# Minibinder variants against maleylacetoacetate isomerase

The target was maleylacetoacetate isomerase from Alphaproteobacteria.

Target sequence: MASNDNAAQDGSRFQLYGCWRSTCTHRAILALRFHGVDFDYHPIDLTAREQESPEFLAISPDAQVPVLVFGDNVLTQSLAIVSLIESLAEGSPADLGDRRLFPVDPEAKARTIAICERVSSYIQPMTLPGAIGRSIRTHFSDQDDGTFDRQAKGFIDAMLISNLGLLDAVFARSNGPFALGRAVSAADIFVYPQLLGAGRLGLDLAPFPHLSAQAEAMAELDFVRAADPLALPDAP

Starting binder sequence: SVKELRKQAKAMLEFLFSIAKRLKKKGSLTPAFAELEERLKRYREEVEETESSEESDEEKAERLRNIKRMFTRIFFFIIRSHQ

Predicted structure:
């Protein structure tokens, strides 16, 4: 059988380029830990703009983390990375329900991906340091940047609160603490890092009780503890 | 909750006015943005009306949530038009 092991048998380990503060890097690490896949972590200092260095641009012209490298393959975009990790780790069909981030059922898979896309499109970019905040400052800011930055943050936070509320309603309809019920899916892999990130930025999560319950349930899982970004070598 | 939703809507509106002002200053208004300030003034009146309306708190909250959704759509339209 042509095997996913060909990349691993080349002596190449998975190489993950990321940052401990990156919620997208956190998604990739969660998927690797969920599937028990070994990897080497390479921190990229985003505050020093290392992602724009010639060395990193040679690996990923997008100048973004995470990047997964294995053998001759370079993969960006955290949804693609999470999907690939599961495909390479896929065992017998008998293990599908307990060890899958993407359900086999087409409708459940579509719902999982829809949540991941909502996070990527409407939640993760909504920070002042992020791409949208930088674009706003570049194109619309003037010399009095303090007042404008406060107004921009207020707008971004209001959008984030609205989107978290919609997401909380999705979790409220679940039959368990996780997005699709009692089992973790990629939806939870995408949501959980954003909740930790929102907390780090001082956003009050009390209005979102179902997201809070999901975060508490995720924090008790062994693979989640093993993926704690505070345990990464670039963490303070 | 109506109080918090109103606060959020006002903050979003204030930022959109700031954007509209900057677009006029740069001379970068497109025909699609020609009425932006007037639309924002109408939304400001609608937000303020929830302070004195005889509507229930539930009706006020739903109105404010709809207004916030419209502000989000306006924002993404602006961003896409300037990328």
């Amino acid at each position: 059988m042509a095997s996913n092991d060909n990349a691993a048998q080349d002596g190449s380990r998975f190489q993950l380029y990321g940052c401990w503060r990156s919620t997208c890097t956190h998604r990739a690490i969660l998927a690797l830990r969920f599937h028990g896949v070994d990897f080497d972590y390479h921190p990229i200092d985003l505050t020093a703009r290392e992602q724009e260095s010639p060395e990193f641009l040679a690996i990923s012209p997008d100048a973004q983390v995470p990047v997964l490298v294995f053998g001759d393959n370079v993969l960006t975009q955290s949804l693609a990375i999470v999907s690939l990790i599961e495909s390479l780790a896929e065992g017998s069909p008998a293990d599908l329900g307990d060890r899958r981030l993407f359900p086999v059922d087409p409708e459940a898979k579509a719902r999982t991906i829809a949540i991941c896309e909502r996070v990527s499109s409407y939640i993760q970019p909504m920070t002042l340091p992020g791409a949208i905040g930088r674009s706003i400052r570049t194109h619309f800011s003037d010399q009095d940047d303090g007042t404008f930055d406060r107004q921009a943050k207020g707008f971004i936070d209001a959008m984030l609160i609205s989107n978290l509320g919609l997401l909380d309603a999705v979790f409220a309809r679940s039959n368990g603490p996780f997005a699709l019920g009692r089992a973790v899916s990629a939806a939870d892999i995408f949501v959980y890092p954003q909740l930790l990130g929102a907390g780090r930025l001082g956003l009050d999560l009390a209005p979102f009780p179902h997201l809070s319950a999901q975060a508490e349930a995720m924090a008790e899982l062994d693979f989640v503890r093993a993926a704690d970004p505070l345990a990464l070598p670039d963490a303070p | 909750s109506v109080k918090e939703l109103r606060k959020q809507a006002k903050a979003m509106l204030e930022f959109l006015f700031s954007i509209a002002k900057r677009l006029k200053k740069k001379g970068s208004l497109t025909p699609a943005f020609a009425e932006l300030e007037e639309r924002l003034k109408r939304y400001r009146e609608e937000v303020e009306e929830t302070e004195s309306s005889e509507e229930s708190d539930e009706e006020k909250a739903e109105r404010l949530r709809n207004i916030k959704r419209m502000f989000t759509r306006i924002f993404f339209f602006i961003i896409r038009s300037h990328q």

All structures and binding effects were computed with a model rather than measured.

## The contact faces of helices 1 and 3

The first candidate was Q8M+F15L+R22Y+F76K. Binder Q8 had touched target A158 and I161, F15 had nestled among target I136, F148, Q151, A152 and F155, and F76 had met target M126 and I132. Binder R22 had lain against target F140 and F148, hydrogen-bonding to the F140 backbone and forming a salt bridge with D142. The variant was predicted to reduce affinity sharply, and the start remained the working design. No reliable pose emerged. Shrinking F15, removing the salt bridge and placing lysine against nonpolar residues could each have contributed.

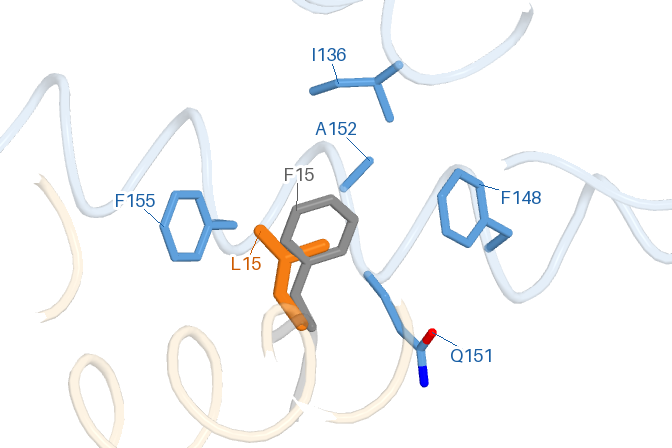
F15L, overlaid on the earlier pose, beside target I136, F148, Q151, A152 and F155, with the old side chain gray, the new one orange and target residues blue. Each close-up shows one of several predicted models, with close polar atoms joined by dashes; some don't hold up in repeat predictions, and the text doesn't count them.

F71L+H82R changed two marginal contacts: binder F71 had grazed target F155, and H82 had grazed target H139 and F140. This binder was a weaker predicted hit than the working design and was dropped. Its placement was uncertain, and such light original contacts did not explain the loss.

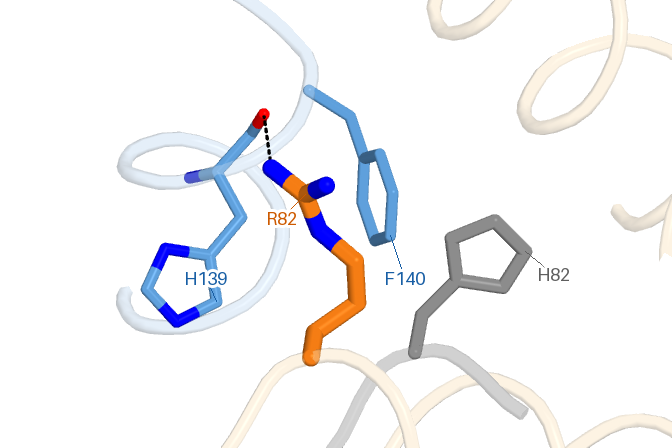
H82R near target H139 and F140.

In M12I+F75I, binder M12 had rested on target F155 and A158, and F75 had spanned target I132, I136, F155 and M159. Per the model, the pair probably impaired recognition severely, and it was discarded. The complex could not be modelled with confidence. Short, branched isoleucine may have lacked the reach of either original residue.

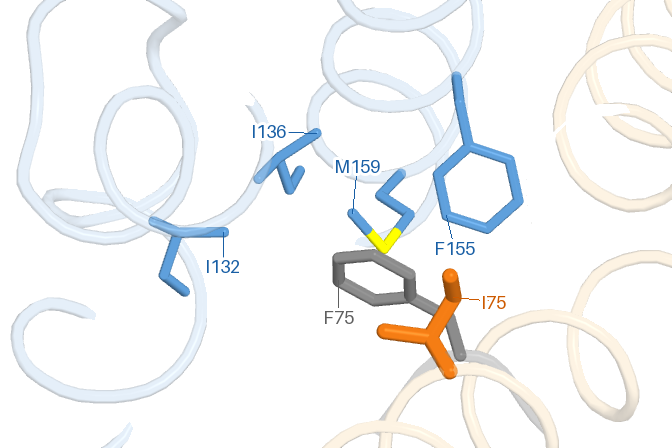
F75I, overlaid on the earlier pose, with target I132, I136, F155 and M159.

F76L+I79V trimmed binder F76, which had contacted target M126 and I132, and I79, which had contacted target F140. Under these changes, predicted binding was much worse, so the start was retained. No dependable pose was found, but two smaller side chains plausibly left the hydrophobic surface underfilled.

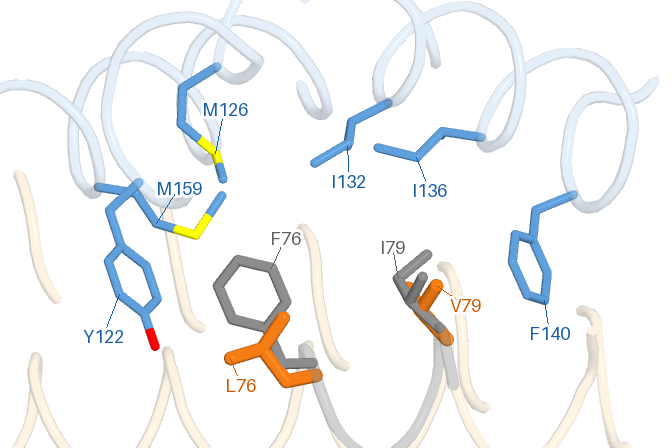
F76L+I79V, overlaid on the earlier pose, with target Y122, M126, I132, I136, F140 and M159.

## Helix 3 and its neighbors

R65E+I79L replaced binder R65, which had no stable target contact, and I79, which lay on target F140. The variant was predicted to enhance affinity and became the working design. E65 hydrogen-bonded to target S162, and L79 covered both target H139 and F140. Binder K68 exchanged its S162 hydrogen bond for packing on target A158, while I19 lost target F148. Leucine's shape may have fitted better, or the new polar contact may have helped; the two were not separated.

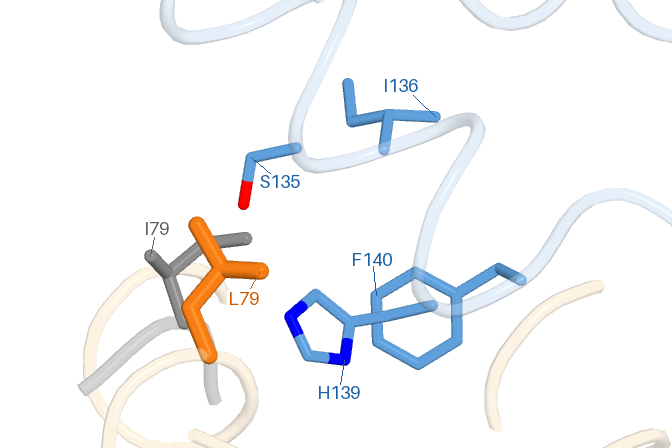
I79L with target S135, I136, H139 and F140.

R22P+F75Y altered binder R22, which had engaged target F148, D142 and the F140 backbone, and F75, which sat on target I132, I136, F155 and M159. This binder was a far weaker predicted hit and was set aside. It had no trustworthy pose. Proline likely disrupted helix 1, and tyrosine may have forced a hydroxyl into a nonpolar site.

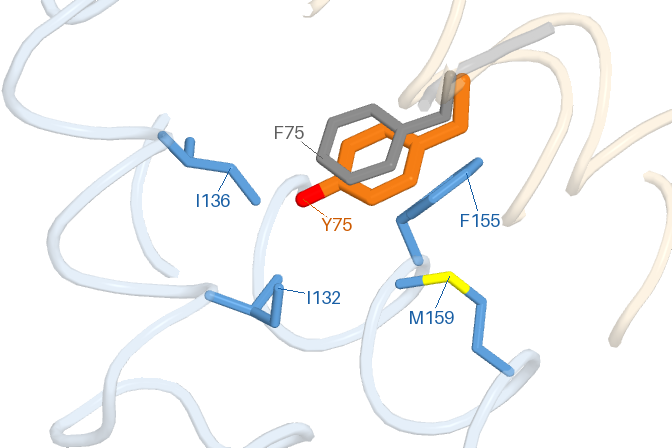
F75Y, overlaid on the earlier pose, with target I132, I136, F155 and M159.

In M12Q+F71L, binder M12 had contacted target F155 and A158, while F71 had only brushed F155. The model indicated that recognition was probably greatly impaired, and neither change was kept. The binding geometry was unresolved. Polar glutamine may have suited the F155 ring poorly, although F71L had also appeared in an earlier losing candidate.

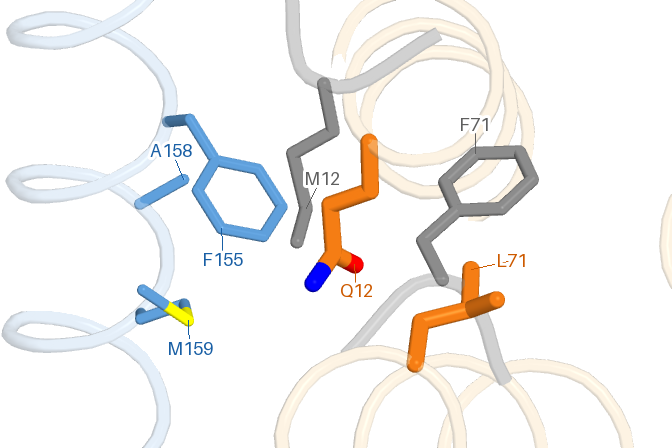
M12Q+F71L near target F155, A158 and M159.

L5V+L79F changed binder L5, which made no lasting target contact, and L79, which covered target H139 and F140. Predicted binding was worse, and the working design stood. V5 stayed off the target, and F79 touched target S135 instead of H139 and F140. Binder F76 lost target I132, although R22 gained a salt bridge with target D145. The ring was possibly too bulky for the space leucine had occupied.

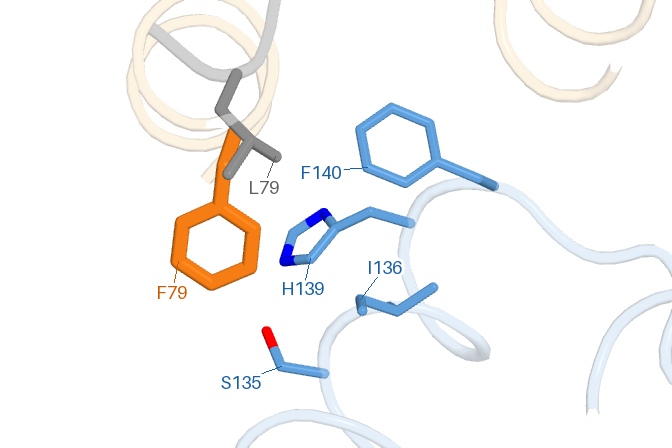
L79F with target S135, I136, H139 and F140.

## Helix 1 and the aromatic patch

E14T+S18T involved two binder residues facing target Q151: E14 had packed against it and hydrogen-bonded to it, while S18 now only skimmed it. The pair was predicted to enhance affinity and was carried forward. T14 still rested on Q151, while T18 hydrogen-bonded to it and reached target F148. Binder K68 also regained its bond to target S162. Threonine offers both a hydroxyl and a methyl group, which plausibly suited this boundary between polar and aromatic surface, though neither change was tested alone.

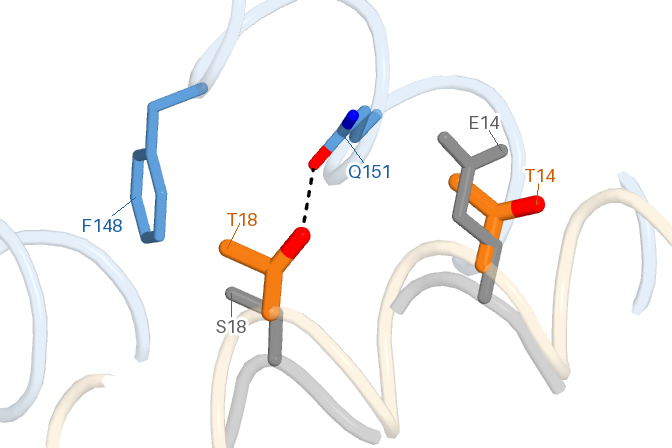
E14T+S18T with target F148 and Q151.

Next came Q8L+I19M+E65F+H82F. Binder Q8 had touched target A158 and I161, and I19 target F140. Binder E65 had hydrogen-bonded to target S162, and H82 had shared a backbone hydrogen bond with target H139. The result was a much weaker predicted hit than the working design and was abandoned. With no credible pose, the cause stayed open, but phenylalanine could not have preserved the side-chain bond to S162.

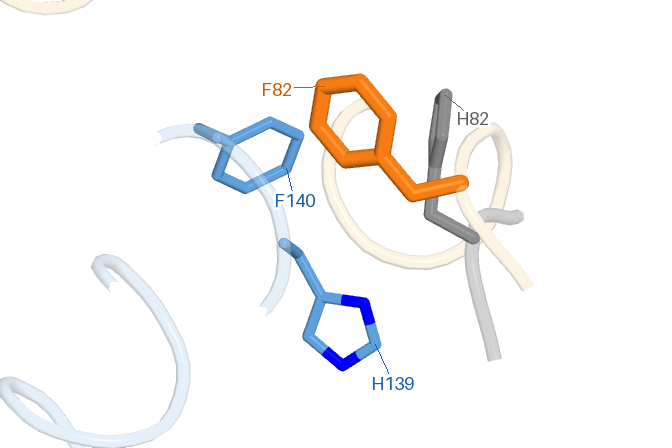
H82F, overlaid on the earlier pose, with target H139 and F140.

F15E+L16I+I19L+F75E changed four hydrophobic binder residues. F15 had contacted target I136, F148, Q151, A152 and F155, and F75 target I132, I136 and F155, while L16 had met F155 and I19 had met F140. Per the model, recognition was probably badly impaired, so the candidate was rejected. It could not be placed reliably. Burying two carboxylates against a largely nonpolar patch was the likeliest cost.

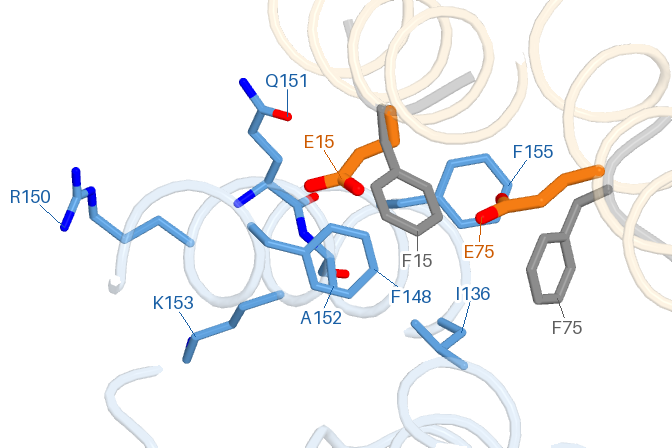
F15E+F75E, overlaid on the earlier pose, with target I136, F148, R150, Q151, A152, K153 and F155.

## The outer surface and the rim

E45R+E48D altered two residues on binder helix 2, neither in steady contact with the target. Predicted binding was essentially unaffected, and the changes were not adopted. The new side chains also stayed clear of the target, which probably explained why even a charge reversal mattered little.

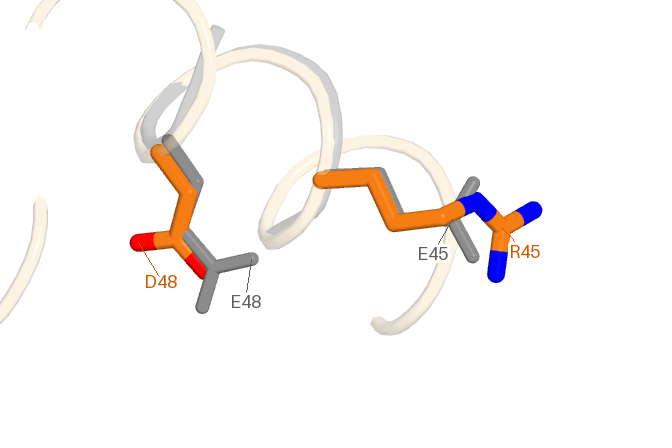
E45R+E48D, with no target residue close enough to be drawn.

In L5T+K10Y+M70Q+H82R, binder L5, K10 and M70 had no persistent target contacts, while H82 had its backbone hydrogen bond with target H139. The variant was predicted to enhance affinity and became the working design. Only R82 engaged the target, lying against H139 and F140. Arginine's long, flat-ended side chain may have suited those rings, though indirect effects of the other three changes remained possible. The result also suggested that F71L had caused the earlier loss with F71L+H82R, but the backgrounds differed.

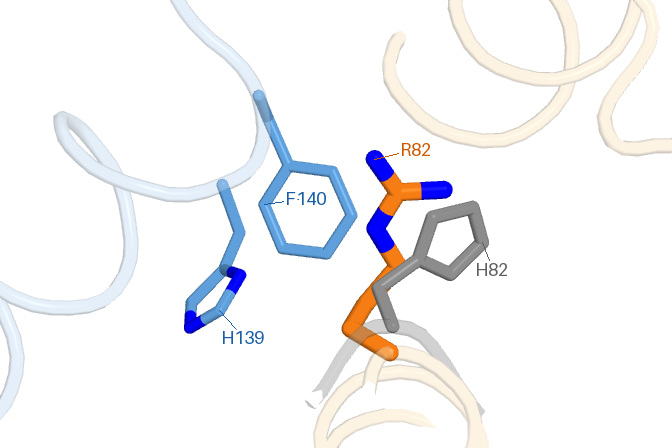
H82R with target H139 and F140.

R22Q+F71L+F76Y+Q83P followed. Binder R22 had bonded to the target F140 backbone and packed on F148, and F76 had contacted target I132. Binder F71 and Q83 had lightly touched target F155 and H139, respectively. This binder was a far weaker predicted hit and was not retained. Q22 rested on F140 without the hydrogen bond, and Y76 only grazed target M126 and M159. L71 still brushed F155, P83 made no stable contact, and binder L79 lost target S135 and H139. Loosening at several sites probably added up.

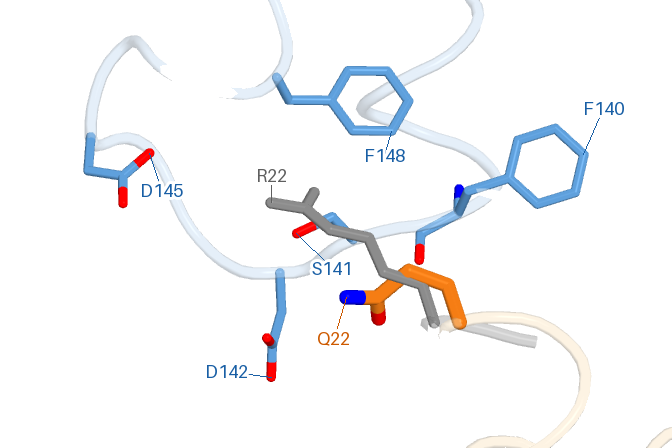
R22Q with target F140, S141, D142, D145 and F148.

K26A+Q83R replaced binder K26, which had formed a salt bridge with target D142, and Q83, which had skimmed target H139. The model suggested that recognition was probably left intact, and the working design was kept. Neither new residue held a target contact. The salt bridge may have contributed little because it lay at the edge, where water could compete.

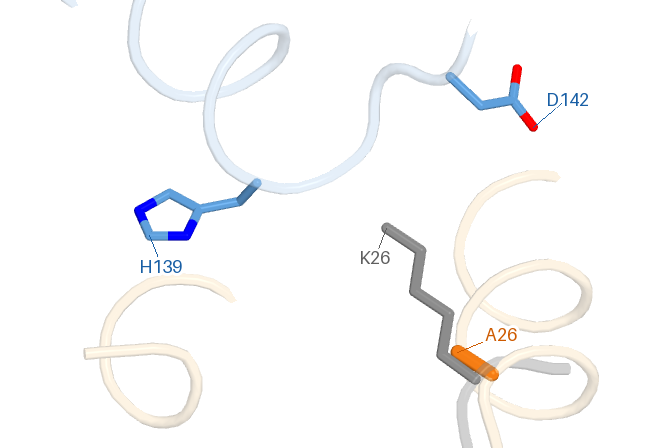
K26A near target H139 and D142.

## The complex as a whole

The best design carried L5T+K10Y+E14T+S18T+R65E+M70Q+I79L+H82R. It was predicted to bind far better than the start, with a confidently modelled interface.

Final binder sequence: SVKETRKQAYAMLTFLFTIAKRLKKKGSLTPAFAELEERLKRYREEVEETESSEESDEEKAERLENIKRQFTRIFFFILRSRQ

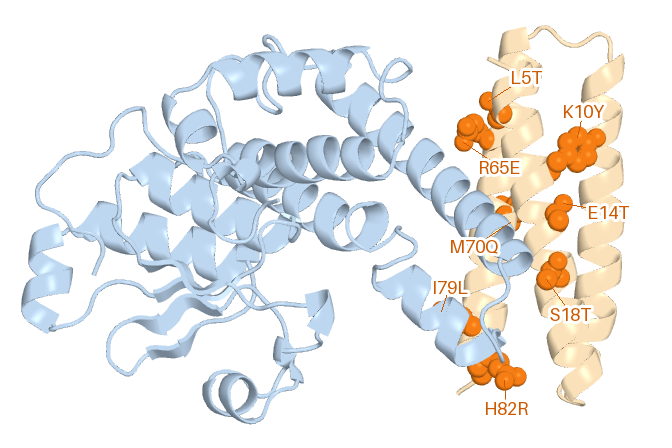
The whole final complex, with the target pale blue, the binder pale orange and side chains that differ from the start as orange spheres.

## What the target asks of a binder

The predictions favored broad hydrophobic coverage of target I132, I136, F140, F148 and F155. Binder F15 and F75 made the widest contacts, supported by M12, L16 and F76, while I19, L23, I78 and L79 gathered around target F140. At binder position 79, leucine was favored, whereas candidates with valine or phenylalanine lost ground.

Around this patch, the predictions favored binder residues combining polar groups with packing surface: threonines at 14 and 18 by target Q151, R22 at the target F140 backbone, E65 and K68 by target S162, and R82 against target H139 and F140. Binder positions 26, 45, 48 and 83 appeared tolerant of the neutral substitutions tried.

The predictions disfavored shrinking binder F15, F75 or F76, giving them polar or charged groups, and replacing M12 or R22. Every candidate containing F71L also fared worse, despite that position's slight contact. Because changes were always made in groups, these preferences remained inferences about individual positions.